# Reshaping a minibinder against an HPt domain

The target is an HPt domain-containing protein from Hyphomicrobiales, and the sequence used may be just one domain of it. Its site is largely helical, with a hydrophobic strip bordered by charged residues and a loop.

Target sequence: MSQGTASQSATDASASGETADVVSSGGPIDHEHLDRHTFGNPDLAREVLGLFARQAEQLGARLGNAETPEGLVRVVHTLKGSARGVGAWRVVDEAERVEAVLRTEQAADLASLRAALDEARDFIAMTLDAV

Starting minibinder, 94 residues: MNEKEIKEITEEIIEAMRKMIRRLEEAIESGDEDFEEELEEFMRKLEKLIEKFAELAKEDPEKYREIYENLLEMFEFLEEIRNNELEEMEEERR

Predicted complex (target, then binder):
Amino acid sequence: MSQGTASQSATDASASGETADVVSSGGPIDHEHLDRHTFGNPDLAREVLGLFARQAEQLGARLGNAETPEGLVRVVHTLKGSARGVGAWRVVDEAERVEAVLRTEQAADLASLRAALDEARDFIAMTLDAV
Amino acid sequence: MNEKEIKEITEEIIEAMRKMIRRLEEAIESGDEDFEEELEEFMRKLEKLIEKFAELAKEDPEKYREIYENLLEMFEFLEEIRNNELEEMEEERR
């Protein structure tokens, strides 16, 4: 009568929290909005985020290169619309502020808009790399 | 429409959107300008769906308004992508 010993492999990997857990209401991207906007499909949501990140890179470069107030307003307006689509509300809010200033001024301080944009892009890059 | 029909049309929209977005990403990355006609045709189809759901949402807002709003937001998102890409091409020609 042979009695096999129970396999006693200790598989307690103390892998700590490896993902950047962002509270959806407090993070750069409103995940509830994005989830609704993409009909609850996570693959579509990732694809939309990727497209926004690429556009944000192009528009961010154009913020520094705009030669006229009209060109700057157009860039900021396009960025606002794209950011609204993915629920990047801080980018939306900062873009609206810049638009309001440009209604009466030839230039606006872009520092907060750039910071919001960089924050959203960094978050999206982390999200897409965490496949 | 019944709930089964709504689910089926939603799944078709999702798959069509995924194909269009992947096509746009490829076109943007390669500098391919041929995407414009494809995007225009897709947006025309999406616009017809938006019109259909706008009418349905007037009849039964509880059932259809969210779908209508989601379609409209997706249309607006793609419109901003198209406008940015058109402006990029004009700047490169200068």

Binder helices 1 and 3 lie across target Phe39, Leu44, Val48 and Leu51. Each step alters the template, meaning the best design so far. However plausible they seem, all structures and binding effects here are computed, not measured.

## Step 1: Glu73Pro and Glu87Arg

Assessed for binding, the Glu73Pro/Glu87Arg variant is predicted to roughly match the template. Salt bridges to target Arg84 and Arg62 disappear, while Pro73 still touches target His37 and Arg87 meets target Arg74. Those bridges may therefore be dispensable. The template stays.

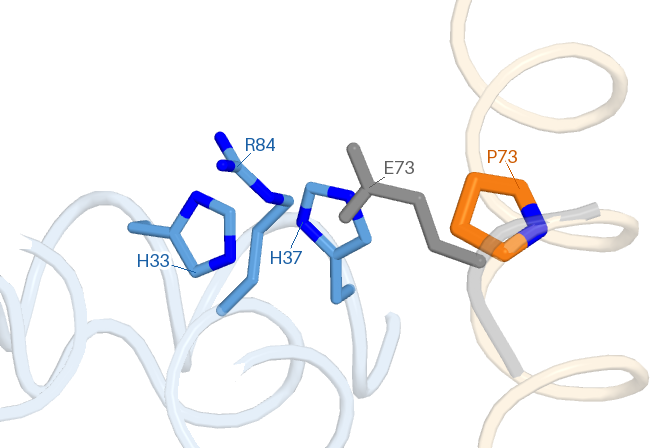
Glu73Pro near target His33, His37 and Arg84, with the old side chain gray, the new one orange and target residues blue. These views use one predicted model apiece and draw its polar contacts as dashes; only those that persist from model to model count as bonds in the text.

## Step 2: Asn70Leu and Asn84Ser

Asn70Leu with Asn84Ser compromises predicted affinity. Leu70 keeps target Phe39 but gives up His37 and a hydrogen bond to the Arg36 backbone. The shorter Ser84 touches target Thr78, without asparagine's hydrogen bonds to Gln58 and Arg62. These losses together may explain the decline, and the pair is set aside.

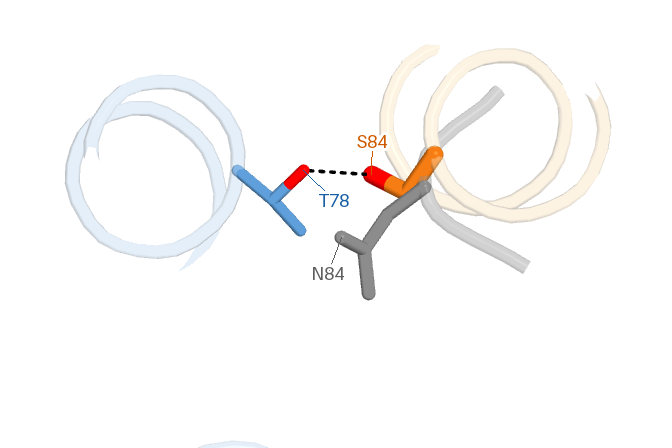
Asn84Ser beside target Thr78, with the old binder laid onto the new pose.

## Step 3: Arg18Ala and Glu73Arg

Arg18Ala with Glu73Arg is expected to weaken binding. Alanine cannot replace arginine's salt bridges to target Asp43 and Glu47, and Arg73 trades a bridge to target Arg84 for a place near the like-charged Arg36. Either could be costly, and neither is kept.

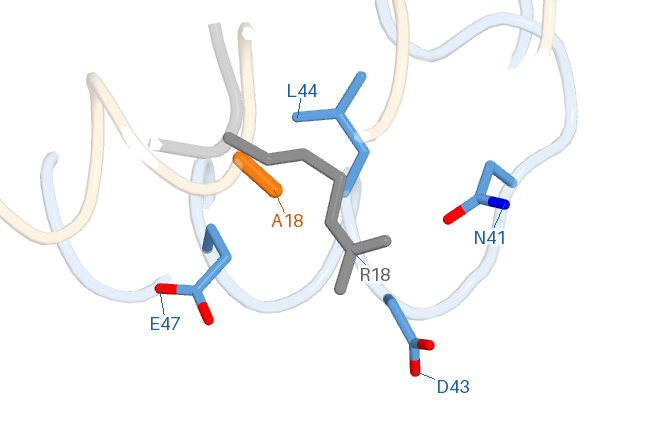
Arg18Ala facing target Asn41, Asp43, Leu44 and Glu47.

## Step 4: Glu66Ile and Leu71Ile

Carrying Glu66Ile and Leu71Ile, the design is predicted to bind more strongly and becomes the template. Position 66 lets go of target Arg36, while Ile71 rests on target Phe39 as leucine does. Binder Glu73 gains a hydrogen bond to target His37, but helix 1 loses some packing, so the contacts do not clearly explain the gain.

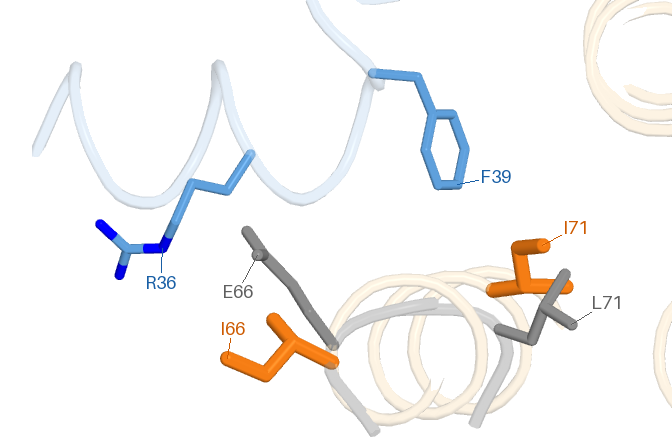
Leu71Ile and Glu66Ile with target Arg36 and Phe39.

## Step 5: Asn70Glu and Phe77Leu

In the model, the Asn70Glu/Phe77Leu variant binds less strongly than the template. Glu70 adds a salt bridge to target Arg36, but Leu77 misses target Val48, Leu51 and Val86, which the larger ring reaches. Lost hydrophobic packing plausibly outweighs the new bridge. Both changes are dropped.

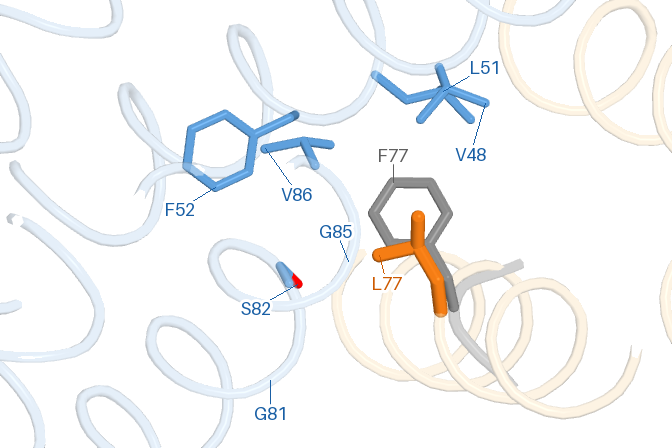
Phe77Leu among target residues including Val48, Leu51, Ser82, Gly85 and Val86.

## Step 6: Asn70Leu and Glu88Ile

Asn70Leu with Glu88Ile boosts predicted affinity. Leu70 loses a hydrogen bond to target His37 but lies against Arg36, His37 and Phe39. Ile88 replaces a salt bridge to target Arg62 with packing against Gln58 and Arg62, whose side chains offer carbon surface below their polar tips. Both changes are kept. Leu70 has a different partner and background than in step 2, which may explain the contrast.

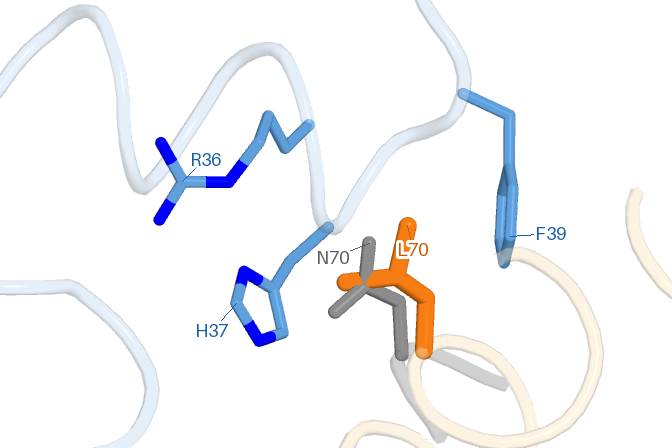
Asn70Leu beside target Arg36, His37 and Phe39.

## Step 7: Asn84Ser and Glu87Arg

Asn84Ser with Glu87Arg is expected to improve binding, and both join the template. Their own contacts do not explain this: Ser84 loses hydrogen bonds to target Gln58 and Arg62, and Arg87 turns a salt bridge with target Arg74 into a pairing of like charges. A new bridge from binder Glu92 to target Arg62 may compensate.

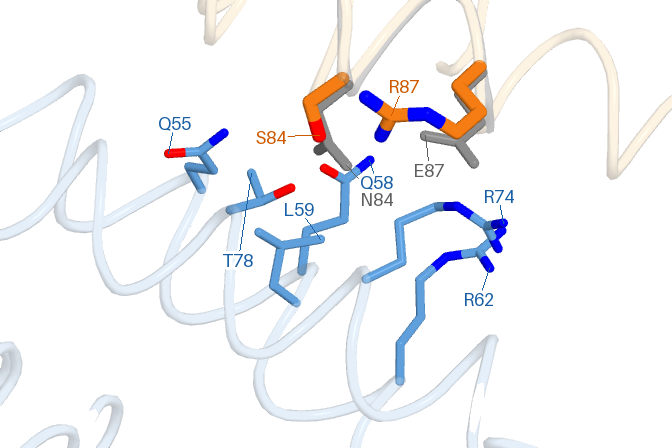
Asn84Ser and Glu87Arg with target Gln55, Gln58, Leu59, Arg62, Arg74 and Thr78.

## Step 8: Phe35Leu and Met89Leu

With Phe35Leu and Met89Leu, predicted binding is little different from the template's. Neither position, on helices 2 and 3 respectively, touches the target consistently before or after, which probably accounts for the tolerance. The template is unchanged.

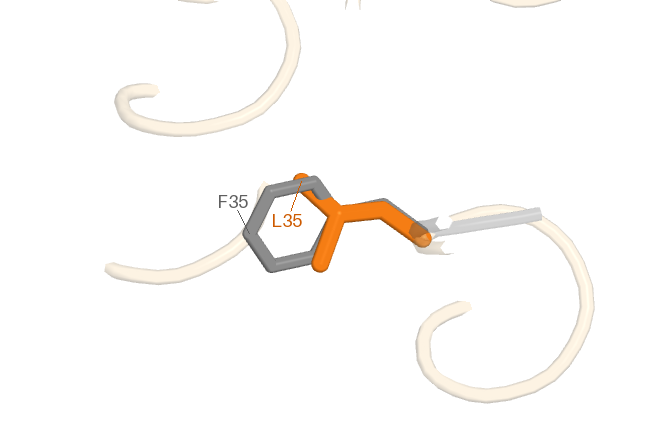
Phe35Leu, with no target residue near enough to draw.

## Step 9: Ile21Met and Leu78Gln

The Ile21Met/Leu78Gln variant is computed to bind far less strongly and is discarded. The binder shifts to another pose: position 21 leaves target Glu47, Val48 and Leu51 for Arg62, and position 78 goes from grazing target Leu51 to hydrogen bonding with Gln58. This suggests a disturbed fit along the hydrophobic strip.

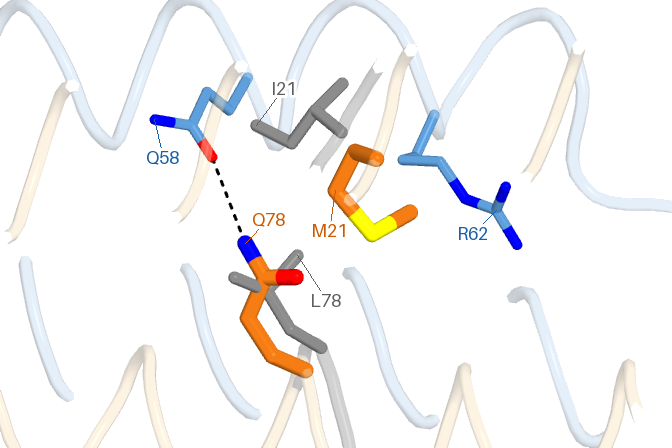
Ile21Met and Leu78Gln near target Gln58 and Arg62, with the old binder laid onto the new pose.

## Step 10: Glu85Ala and Glu92Arg

Glu85Ala with Glu92Arg leaves predicted affinity about level, so the template stays. Ala85 drops a hydrogen bond to target Gln58, and Arg92 merely brushes that residue instead of bridging to target Arg62. This casts doubt on the Glu92 bridge as the explanation for step 7.

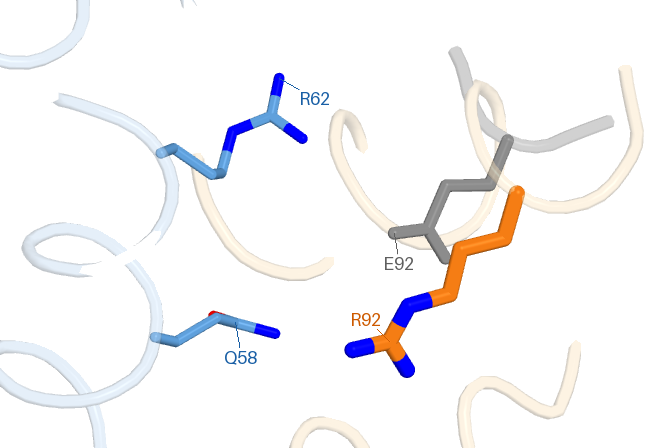
Glu92Arg near target Gln58 and Arg62.

## Step 11: Glu25Tyr and Met74Trp

Glu25Tyr with Met74Trp is expected to weaken binding greatly. In the template, Glu25 lies against target Leu51 and Arg54, and Met74 against target His37 and Phe39. The variant cannot be placed reliably, so crowding by the large rings is only a guess. It is not kept.

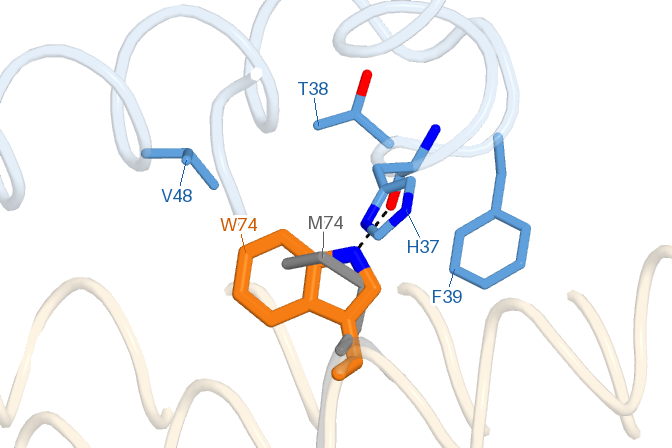
Met74Trp with target His37, Thr38, Phe39 and Val48.

## Step 12: Arg18Gln and Ile67Phe

Carrying Arg18Gln and Ile67Phe, the design is predicted to be a weaker binder. Neutral Gln18 offers target Glu47 a hydrogen bond in place of a salt bridge and no longer reaches Asp43 or Leu44. Phe67 only skims target Phe39, where isoleucine packs. Either loss could matter, and the template stands.

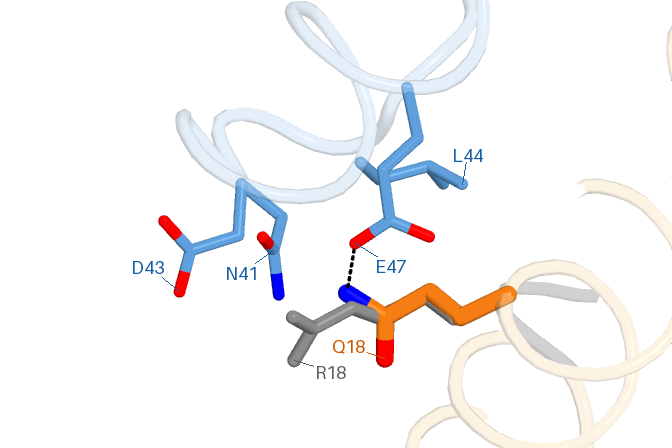
Arg18Gln facing target Asn41, Asp43, Leu44 and Glu47.

## Step 13: Glu25Ile and Glu79Ser

Modelled against the target, the Glu25Ile/Glu79Ser variant binds far less strongly. Ile25 keeps target Leu51, but both it and binder Ile28 lose target Arg54, perhaps because that arginine prefers an acidic neighbor. Position 79 has no lasting target contact either way, though an indirect effect is possible. Neither change is retained.

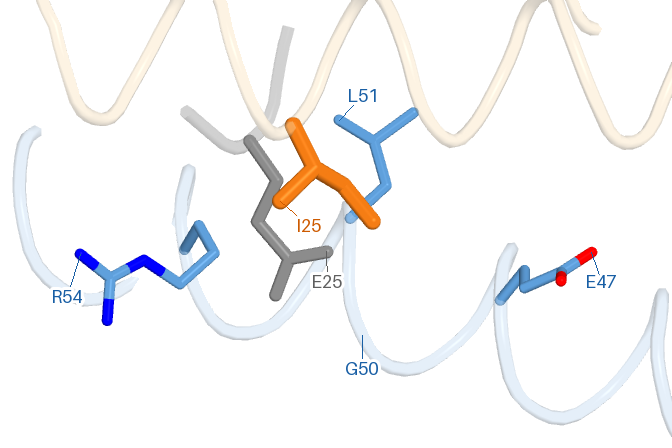
Glu25Ile near target Glu47, Gly50, Leu51 and Arg54.

## Step 14: Arg18Val and Arg87Lys

Arg18Val with Arg87Lys severely compromises predicted affinity and is rejected. Val18 touches only target Leu44, forfeiting the Glu47 salt bridge, while Lys87 loses its proximity to target Arg74. Alongside the alanine and glutamine variants, this suggests that position 18 needs reach and positive charge.

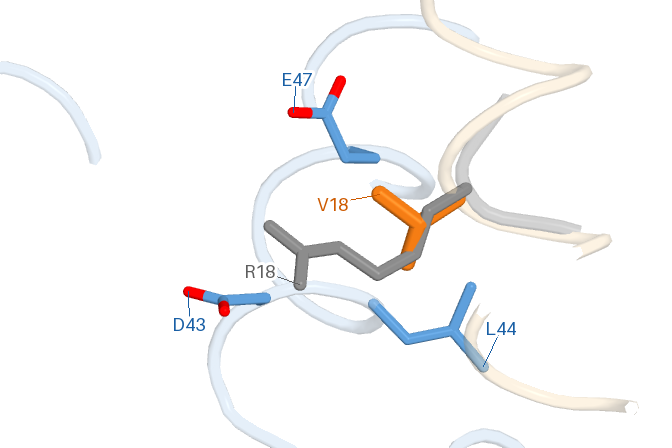
Arg18Val beside target Asp43, Leu44 and Glu47.

## Step 15: Glu25Trp and Glu91Trp

Glu25Trp with Glu91Trp is expected to weaken binding sharply. Trp25 covers target Glu47, Gly50 and Arg54 but leaves Leu51. Trp91 swaps a salt bridge to target Arg62 for packing against Arg62, Arg74 and Val75. Meanwhile, binder Met17 and Ile71 lose target Phe39. The added bulk apparently cannot repay the lost charges and contacts, and the pair is dropped.

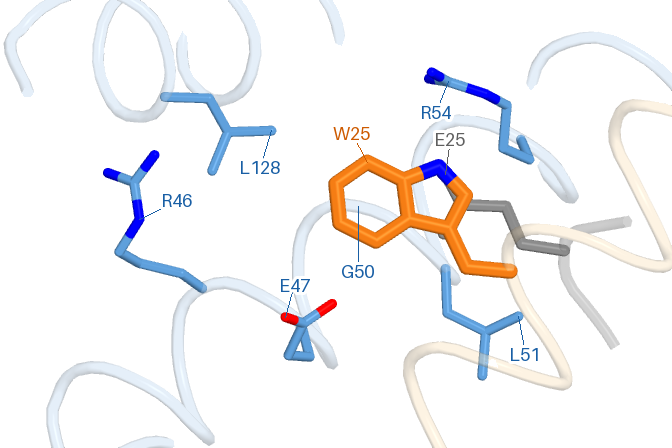
Glu25Trp among target residues including Glu47, Gly50, Leu51 and Arg54.

## Step 16: Leu24Ile and Glu25Arg

With Leu24Ile and Glu25Arg, the design is predicted to bind more weakly. Ile24 preserves contact with target Leu51, whereas Arg25 scarcely reaches it and loses target Arg54. The charge reversal may be unwelcome beside that arginine. The template remains.

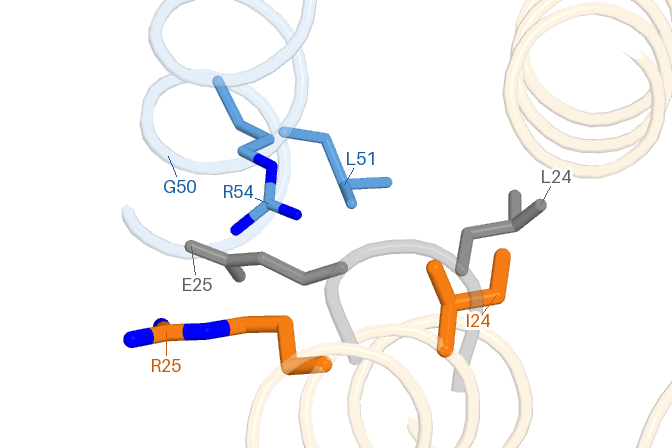
Glu25Arg and Leu24Ile with target Gly50, Leu51 and Arg54.

## Step 17: Ile21Phe and Leu70Met

The Ile21Phe/Leu70Met variant is computed to bind far less strongly and is not adopted. In the template, Ile21 fits against target Glu47, Val48 and Leu51, and Leu70 against target Arg36, His37 and Phe39. The ring may be too bulky, but no dependable pose emerges to show this.

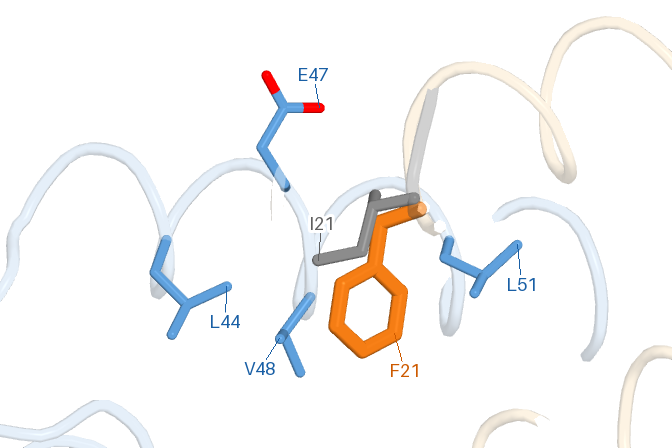
Ile21Phe with target Leu44, Glu47, Val48 and Leu51.

## The resulting design

The best design is the template from step 7, carrying Glu66Ile, Asn70Leu, Leu71Ile, Asn84Ser, Glu87Arg and Glu88Ile. It is predicted to bind far better than the starting design, with a confidently modelled interface.

Final sequence: MNEKEIKEITEEIIEAMRKMIRRLEEAIESGDEDFEEELEEFMRKLEKLIEKFAELAKEDPEKYRIIYELILEMFEFLEEIRNSELRIMEEERR

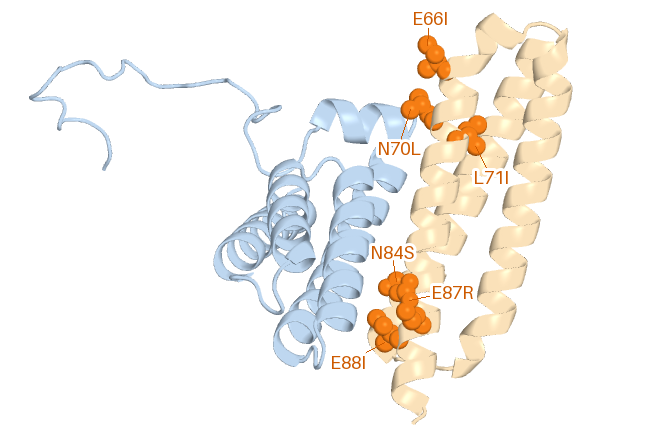
The whole final complex, with the target pale blue, the binder pale orange and changed side chains as orange spheres.

## What this target wants

Because changes come in pairs, preferences at single positions are inferences. On binder helix 1, the predictions favor a long, positive Arg18 opposite target Glu47, a compact Ile21 on target Val48 and Leu51, and an acidic Glu25 beside target Arg54.

On helix 3, they favor hydrophobic Ile67, Leu70, Ile71 and Met74 around target Phe39, and aromatic Phe77 against target Val48 and Val86. Near target Arg62, the favored design combines a nonpolar Ile88 with an acidic Glu91, while the polar contacts of binder positions 85 and 92 appear optional.

The predictions disfavor designs that replace binder Arg18, Ile21 or Glu25, shrink Phe77, or add large rings at the interface. An extra salt bridge or a broader contact does not by itself ensure better predicted binding.